Designing a nanobody against a cupin domain

The surface that this nanobody covers is a patchwork of strands and loops, with aromatic and other nonpolar side chains, several arginines and lysines, and a stretch rich in glycine and proline. It belongs to a cupin domain-containing protein from Solirubrobacterales. All structures and binding changes described here come from computational prediction, and none from laboratory measurement.

Target sequence: MTGFSTVNLLEIEDSTGDRAPGMEARFGRKHLNSRDLGVSLFRYAPNLRSPMAHSHREQEEAYVVVAGSGRVLLDDQVQDLHQWDVVRVAPEIVRAFEAGPNGLDIIAIGGPKPPEGDGVPGTAAWPDAQ

Starting nanobody: QVQLVESGGGLVQAGDSLRLSCAASGLTISDYLVGWFRQAPGREREFVASISTGGELTYGTDSVKGRFAISRDNAKNTMYLQMNSLKPEDTAVYYCAADDGDLDAWDLFYWGQGTQVTVSS

Computed backbone of the complex, before any changes:
């Protein structure tokens, strides 16, 4: 198609519907007609944990904190997240997010997506109950 | 409208077997990643087992693998979880879930309302 495209992620319709109260998810891959890149916006209401954890078969991903703060679970380890932190996650690492008291907005960037899908459900091993 | 309805839960003794069913409407299960999760009081929801659109099976832990078997019947639009050699630690509400596979993230599942499994010692 064309060699370039532009979309404002906030103009993409939120895909969560009723399935994830307190979240927004806006997926750029299709709107950009991107072959090799996923670029998505995820927003989490204050104190919200991801409903579940996941990993990938093939895609490496990176997550950029663009607003707010929180924590990320990476297998059995937890790291604090602050604005402009970037977390690179190898495919096999189980990840989940928790928003801080002012919420959490992240940009997720993924590599090429295999045709059969890439996500693998996982269990969040948070060390503290919510 | 998508609906997932679990059945087959109940109270059983350690060592018993149960088969859970998840009947789906509003979606065709062969087009979705489908699976089972469980949640005991005060714990996070735990992944149990899934079937990808391509038929690949994934199990959450080694203790579940070998005791539990996930399957689906596309003609009945239903998936199953066969649970053998049940232990008290398997006590939980069991949820079926489906993810449309089109999204770049796996946080957006359709969920059933759950069925209680209680395993007494």
């Amino acid at each position: 198609m064309t060699g370039f495209s532009t979309v404002n992620l906030l103009e993409i319709e939120d895909s969560t519907g009723d399935r994830a109260p307190g979240m927004e998810a806006r997926f750029g891959r299709k709107h950009l007609n991107s072959r090799d890149l996923g670029v998505s916006l995820f927003r989490y209401a204050p104190n919200l944990r991801s409903p579940m954890a996941h990993s990938h078969r093939e895609q490496e991903e990176a997550y950029v904190v663009v607003a707010g703060s929180g924590r990320v679970l990476l297998d059995d380890q937890v790291q604090d997240l602050h604005q402009w932190d970037v977390v690179r996650v190898a495919p096999e690492i189980v990840r989940a997010f928790e928003a801080g008291p002012n919420g959490l907005d992240i940009i997720a960037i993924g590599g090429p997506k295999p045709p059969e899908g890439d996500g693998v459900p996982g269990t969040a091993a948070w060390p503290d109950a919510q | 409208q998508v609906q997932l309805v679990e059945s087959g839960g109940g109270l059983v003794q350690a060592g018993d077997s149960l088969r859970l069913s998840c009947a789906a409407s509003g979606l065709t299960i062969s087009d979705y990643l489908v699976g089972w999760f469980r949640q005991a009081p005060g714990r996070e929801r735990e992944f149990v087992a899934s079937i990808s659109t391509g038929g690949e099976l994934t199990y959450g832990t080694d203790s579940v693998k070998g005791r539990f078997a996930i399957s689906r019947d596309n003609a009945k639009n239903t998936m199953y979880l066969q649970m053998n050699s049940l232990k008290p630690e398997d006590t939980a509400v069991y949820y079926c879930a489906a993810d449309d596979g089109d999204l770049d993230a796996w946080d957006l599942f359709y969920w059933g309302q759950g069925t209680q499994v209680t395993v007494s010692s």

Residues are numbered sequentially along each chain, not by an antibody scheme. Each variant makes substitutions in the incumbent, the best nanobody so far.

Good or bad for predicted binding: L108I/F109E? Bad, by a large margin, so the starting design stays. In the binder's CDR3, L108 rests against target S15, T16 and F27 and makes a backbone hydrogen bond to R19, while its neighbor F109 lies against target M52. The variant has no reliably modelled pose, so its contacts are unknown. Isoleucine branches closer to the backbone and glutamate puts a charge where a nonpolar ring sat, so either could be responsible.

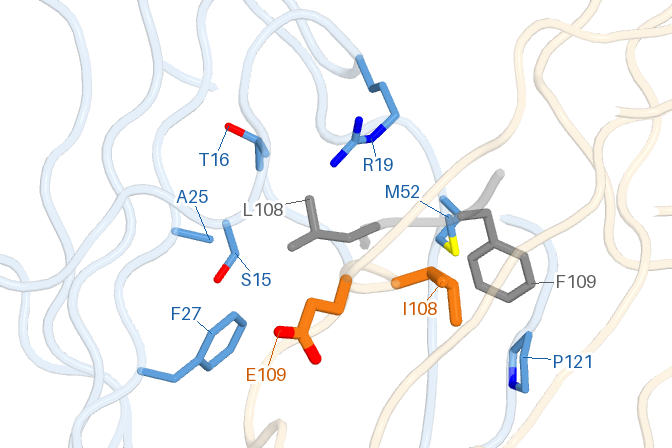
L108I/F109E, with old side chains in gray, new ones in orange, and target residues including S15, T16, R19, F27 and M52 in blue. Dashes in these pictures mark polar contacts in a single prediction; a bond that most other predictions lack is treated as absent in the text.

Consider S50L. Is it expected to raise, lower or preserve binding? Preserve it, and the incumbent stays. In CDR2, serine grazes target P121, and leucine only grazes G119 and P121. Elsewhere, binder D107 gains contact with target M52, but binder L33 loses its packing against target P121, and binder F47 its contacts with target G122 and T123. The extra bulk seems to rearrange contacts without a net gain.

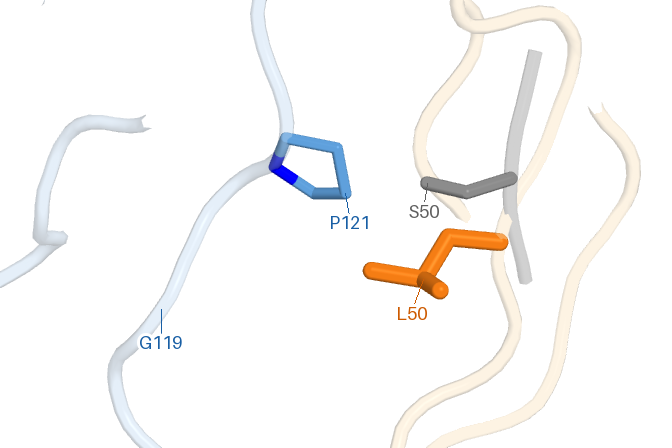
S50L beside target G119 and P121.

Is it true that G101L would leave predicted binding unaffected? Yes, essentially, and it is not kept. This CDR3 position hydrogen-bonds to target K113 through its backbone, which leucine can do as well as glycine. A new contact between binder L103 and target S15 brings no evident benefit.

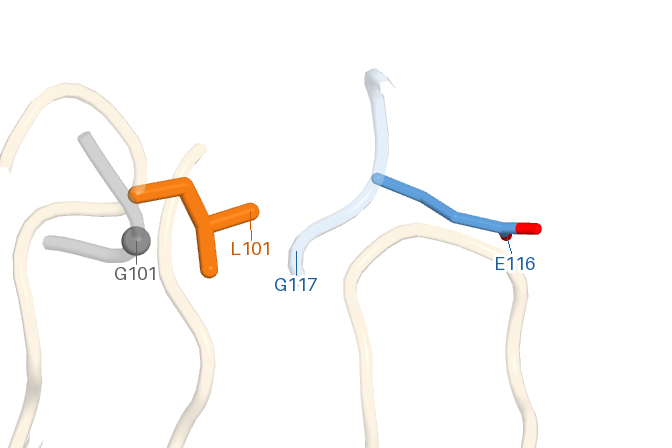
G101L with target E116 and G117.

If the incumbent acquires L103I/D104N, which way does modelled binding move? Downward, most likely, and the pair is dropped. Both original CDR3 residues lean on target F27, and D104 forms a salt bridge with target R29. The variant cannot be placed with confidence. Asparagine lacks the charge for that bridge, a plausible cause, though the altered shape at binder position 103 may also matter.

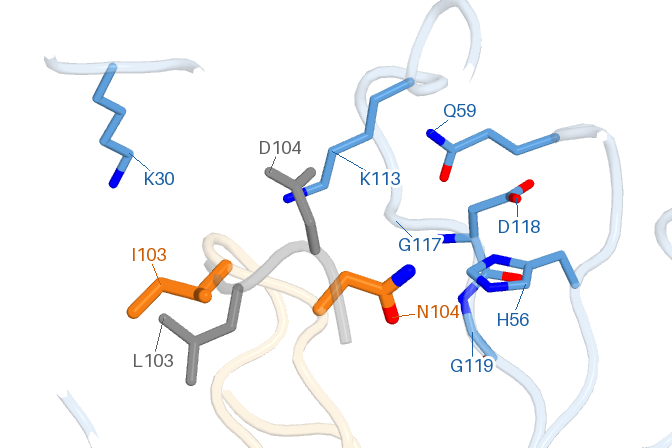
L103I/D104N laid onto the earlier design's pose, with target residues including K30, Q59 and K113.

With T53I/D102Y, would you expect a stronger or weaker binder? Weaker, by prediction, so the incumbent stands. T53 in CDR2 only brushes target E116, whereas D102 in CDR3 has a salt bridge to target K30 and a backbone hydrogen bond to K113. No dependable pose emerges for the variant. Removing an acid beside these lysines looks costly, but its effect cannot be separated from that of T53I.

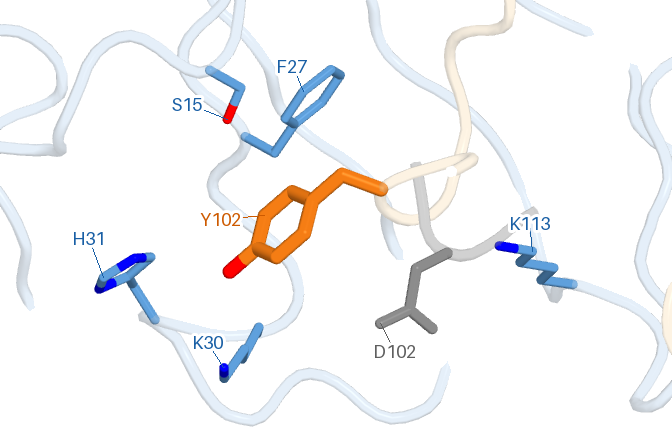
D102Y with target residues including F27, K30 and K113.

Is D104S/Y110D good or bad for computed binding? Bad, and neither substitution is kept. In the incumbent's CDR3, D104 meets target F27 and R29, and Y110 lies against target R19. The variant's placement is uncertain. Serine cannot supply the charge that suits R29, and aspartate, although opposite in charge to R19, lacks tyrosine's broad face. Either loss could explain the decline.

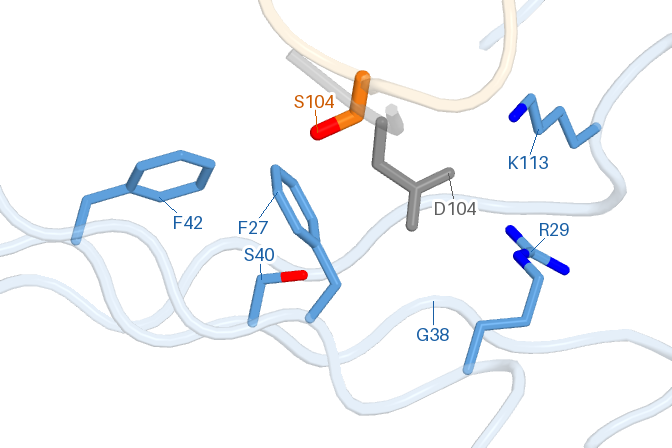
D104S with target residues including F27, R29, F42 and K113.

Consider L108W. Does it raise, lower or preserve predicted binding? It lowers it, so leucine stays. That leucine fits against target S15, T16 and F27, whereas the tryptophan variant settles into no convincing pose. This lone substitution shows that binder position 108 matters in its own right, probably because the site is too confined for an indole ring.

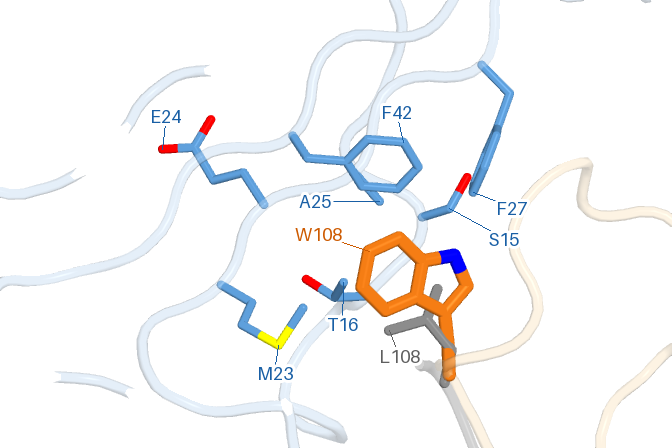
L108W with target residues including S15, T16, M23 and F27.

Is it true that S52N/T58D would leave modelled binding unaffected? No, binding is predicted to rise, and this variant becomes the incumbent. In CDR2, T58 only skims target V120, but D58 packs against it and forms a salt bridge with target R57, already a partner of binder E56. Binder position 52 goes from no steady contact to light touches on target R57, E116 and G117. Binder S50 and F109 also gain packing against target P121, although binder E56 now lies near the like charge of target E116. The new bridge is an attractive explanation, but the gain belongs to the pair.

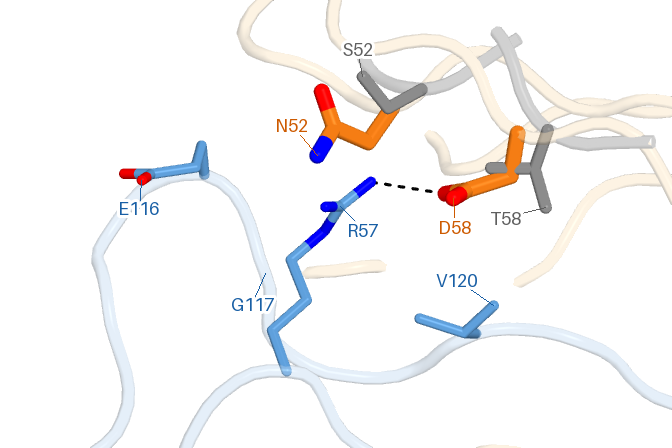
S52N/T58D with target R57, E116, G117 and V120.

Suppose the incumbent acquires G54F/Y110H. Which direction does predicted binding take? Steeply downward, most likely, and the pair is discarded. G54 in CDR2 lies at the edge of contact with target E116, and Y110 in CDR3 rests on target R19. The variant gives no trustworthy pose to compare. Phenylalanine may crowd or strain the loop, or histidine may cover the arginine less well than tyrosine.

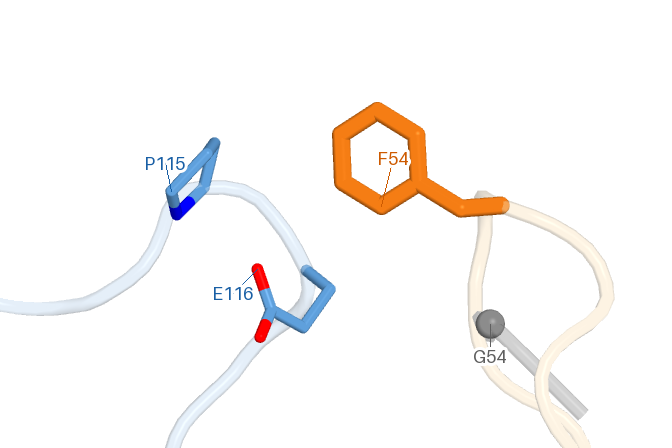
G54F beside target P115 and E116.

If L33V/D58R were made, would you predict a stronger or weaker binder? Weaker, so the incumbent is retained. In CDR1, the shorter valine gives up leucine's packing against target P121 and merely grazes E116. In CDR2, R58 still meets target V120, but the salt bridge to R57 is gone, as expected when an acid becomes a base. Binder E56, L108 and F109 also lose packing against target R57, S15 and P121, respectively. Each substitution removes a contact, so both may contribute.

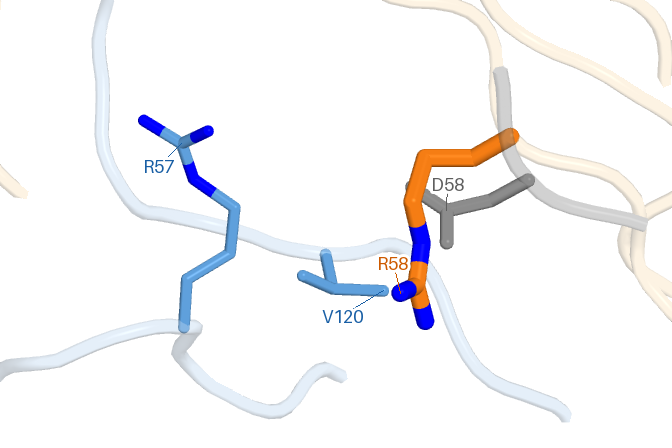
D58R with target R57 and V120.

Good or bad for expected binding: T53D/L108T? Very bad, and the pair is set aside. In the incumbent, T53 of CDR2 hydrogen-bonds to the backbone of target E116, while L108 of CDR3 nestles among target S15, T16, R19 and F27. With no reliable pose for the variant, the causes are conjectural: aspartate may be repelled by E116, and threonine offers less nonpolar surface than leucine.

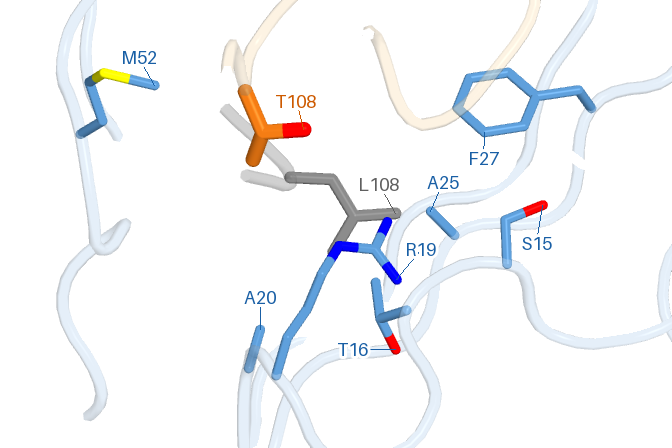
L108T with target residues including S15, T16, R19 and F27.

Consider W106L. Is it predicted to raise, lower or preserve binding? Raise it, and the variant is the new incumbent. Tryptophan at this CDR3 position lies against target H54, H56, G117, D118 and G119. Leucine keeps H54 and G119 and exchanges the others for the nonpolar V120 and P121. Target K113 loses its backbone hydrogen bond with binder G101 but gains a salt bridge with binder D102 and packing with D104, while binder D107 reaches target M23. The smaller side chain appears to find better-matched partners and let the loop resettle.

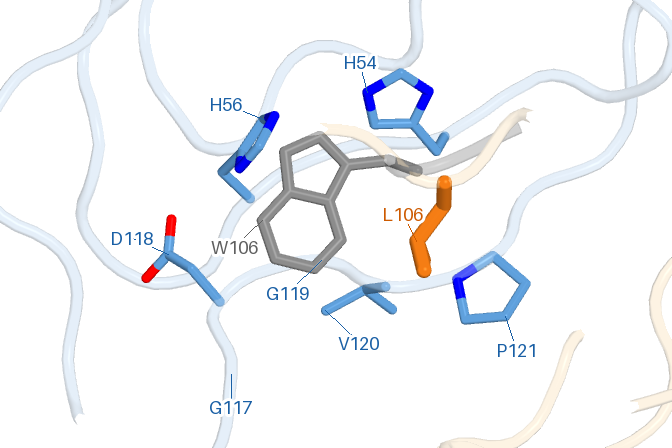
W106L with target residues including H54, H56, G119, V120 and P121.

Is it true that T53S/L103N would leave computed binding unaffected? No, it is predicted to rise, and both substitutions join the incumbent. In CDR2, serine retains threonine's hydrogen bond to the backbone of target E116, and in CDR3, asparagine rests on target F27 as leucine does. Elsewhere, binder D104 loses contact with target F27, and binder D107 loses its packing with target M23 and its hydrogen bond to H54. These contacts do not explain the improvement.

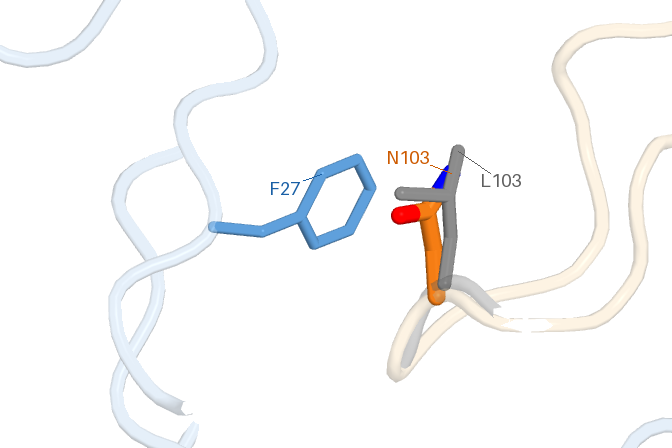
L103N beside target F27.

Should the incumbent acquire G101P/F109M, where would modelled binding move? Downward, most likely, so this CDR3 pair is not kept. Phenylalanine spans target M52 and P121, but methionine holds only M52. Proline trades glycine's faint contacts with target E116, G117 and D118 for a backbone hydrogen bond to K113. That lysine also gains a backbone hydrogen bond with binder N103 and switches its salt bridge from binder D102 to D104. Binder D104 regains target F27 but loses its hydrogen bond to Q59, and binder A105 loses target F27. Either the missing ring or a stiffer, rearranged loop could be the cause.

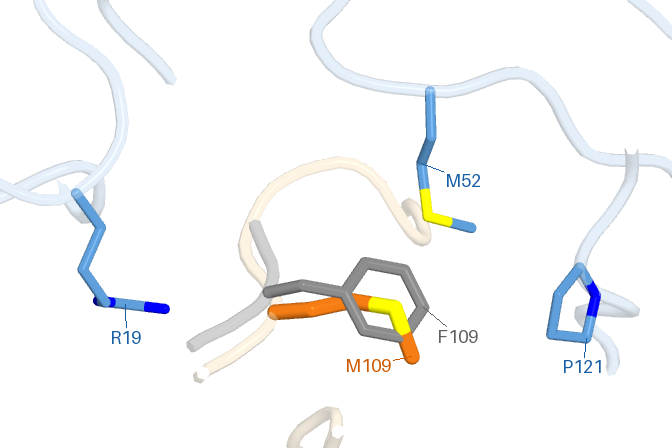
F109M with target R19, M52 and P121.

If E56I were made, would you expect a stronger or weaker binder? Neither, as predicted binding is comparable to before, and the incumbent stays. In CDR2, isoleucine gives up glutamate's salt bridge to target R57 but still packs against it and adds contact with target E116. The new packing and the removal of an acid near E116 may offset the lost bridge.

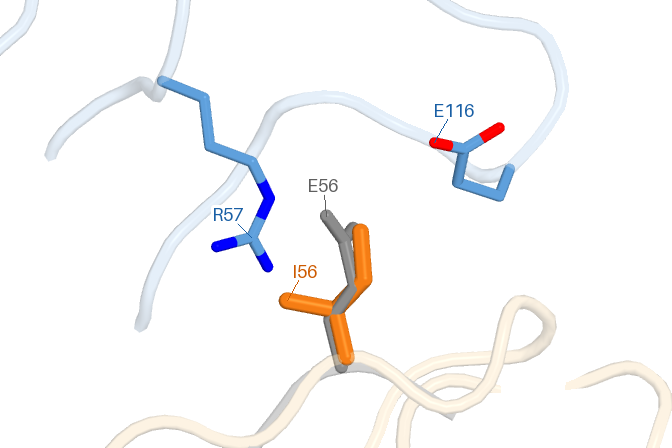
E56I with target R57 and E116.

Good or bad for predicted binding: I29V/E56I? Neither good nor bad, and the incumbent is unchanged. Position 29 in CDR1 has no steady target contact with either side chain. Binder I56 again lies against target R57 without a salt bridge, which suggests that the charge here is dispensable.

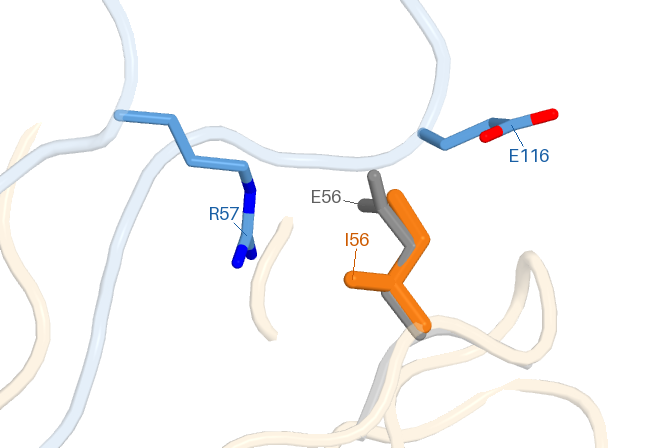
E56I shown near target R57 and E116.

The best design overall carries S52N/T53S/T58D/L103N/W106L. It is predicted to bind far better than the starting nanobody, and its interface is modelled with confidence.

Final nanobody: QVQLVESGGGLVQAGDSLRLSCAASGLTISDYLVGWFRQAPGREREFVASINSGGELDYGTDSVKGRFAISRDNAKNTMYLQMNSLKPEDTAVYYCAADDGDNDALDLFYWGQGTQVTVSS

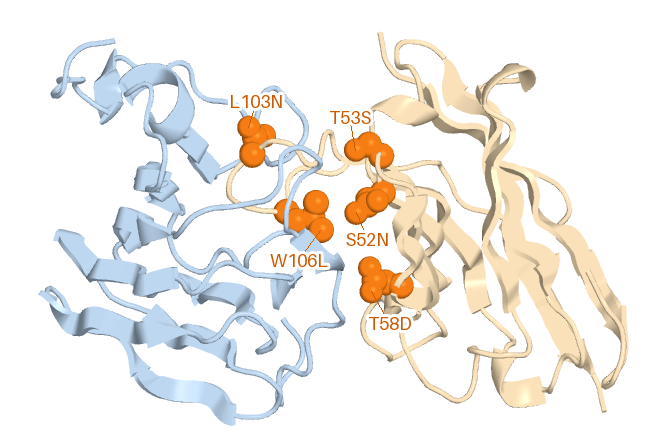
The whole final complex, with the target in pale blue, the binder in pale orange, and side chains that differ from the start as orange spheres.

The predictions favor a binder whose CDR3 combines moderately sized nonpolar side chains with well-placed acids. Leucine suits binder position 106, against target H54, G119, V120 and P121, and position 108, against target S15, T16 and F27. Tryptophan does worse at both, and these are the clearest lessons because each comes from a lone substitution. The favored design also keeps aromatic F109 on target M52 and P121 and Y110 on target R19, with its small A105 against target F27 and F42. Binder L33, F37 and F47 add nonpolar packing around target P121.

The target's basic residues are best met, in these models, by binder aspartates: D58 for target R57, D102 for target K30 and K113, and D104 for target R29. A small hydroxyl side chain at binder position 53 reaches the backbone of target E116, and asparagine is accommodated at binder positions 52 and 103. The predictions disfavor variants that remove those aspartates, replace the binder's F109 or Y110, shorten its L33, add bulk at its G54, or put a beta-branched residue at its position 108, though all of that evidence comes from paired substitutions. Nonpolar replacements at binder positions 50 and 56, and leucine at 101, are tolerated but bring no predicted gain.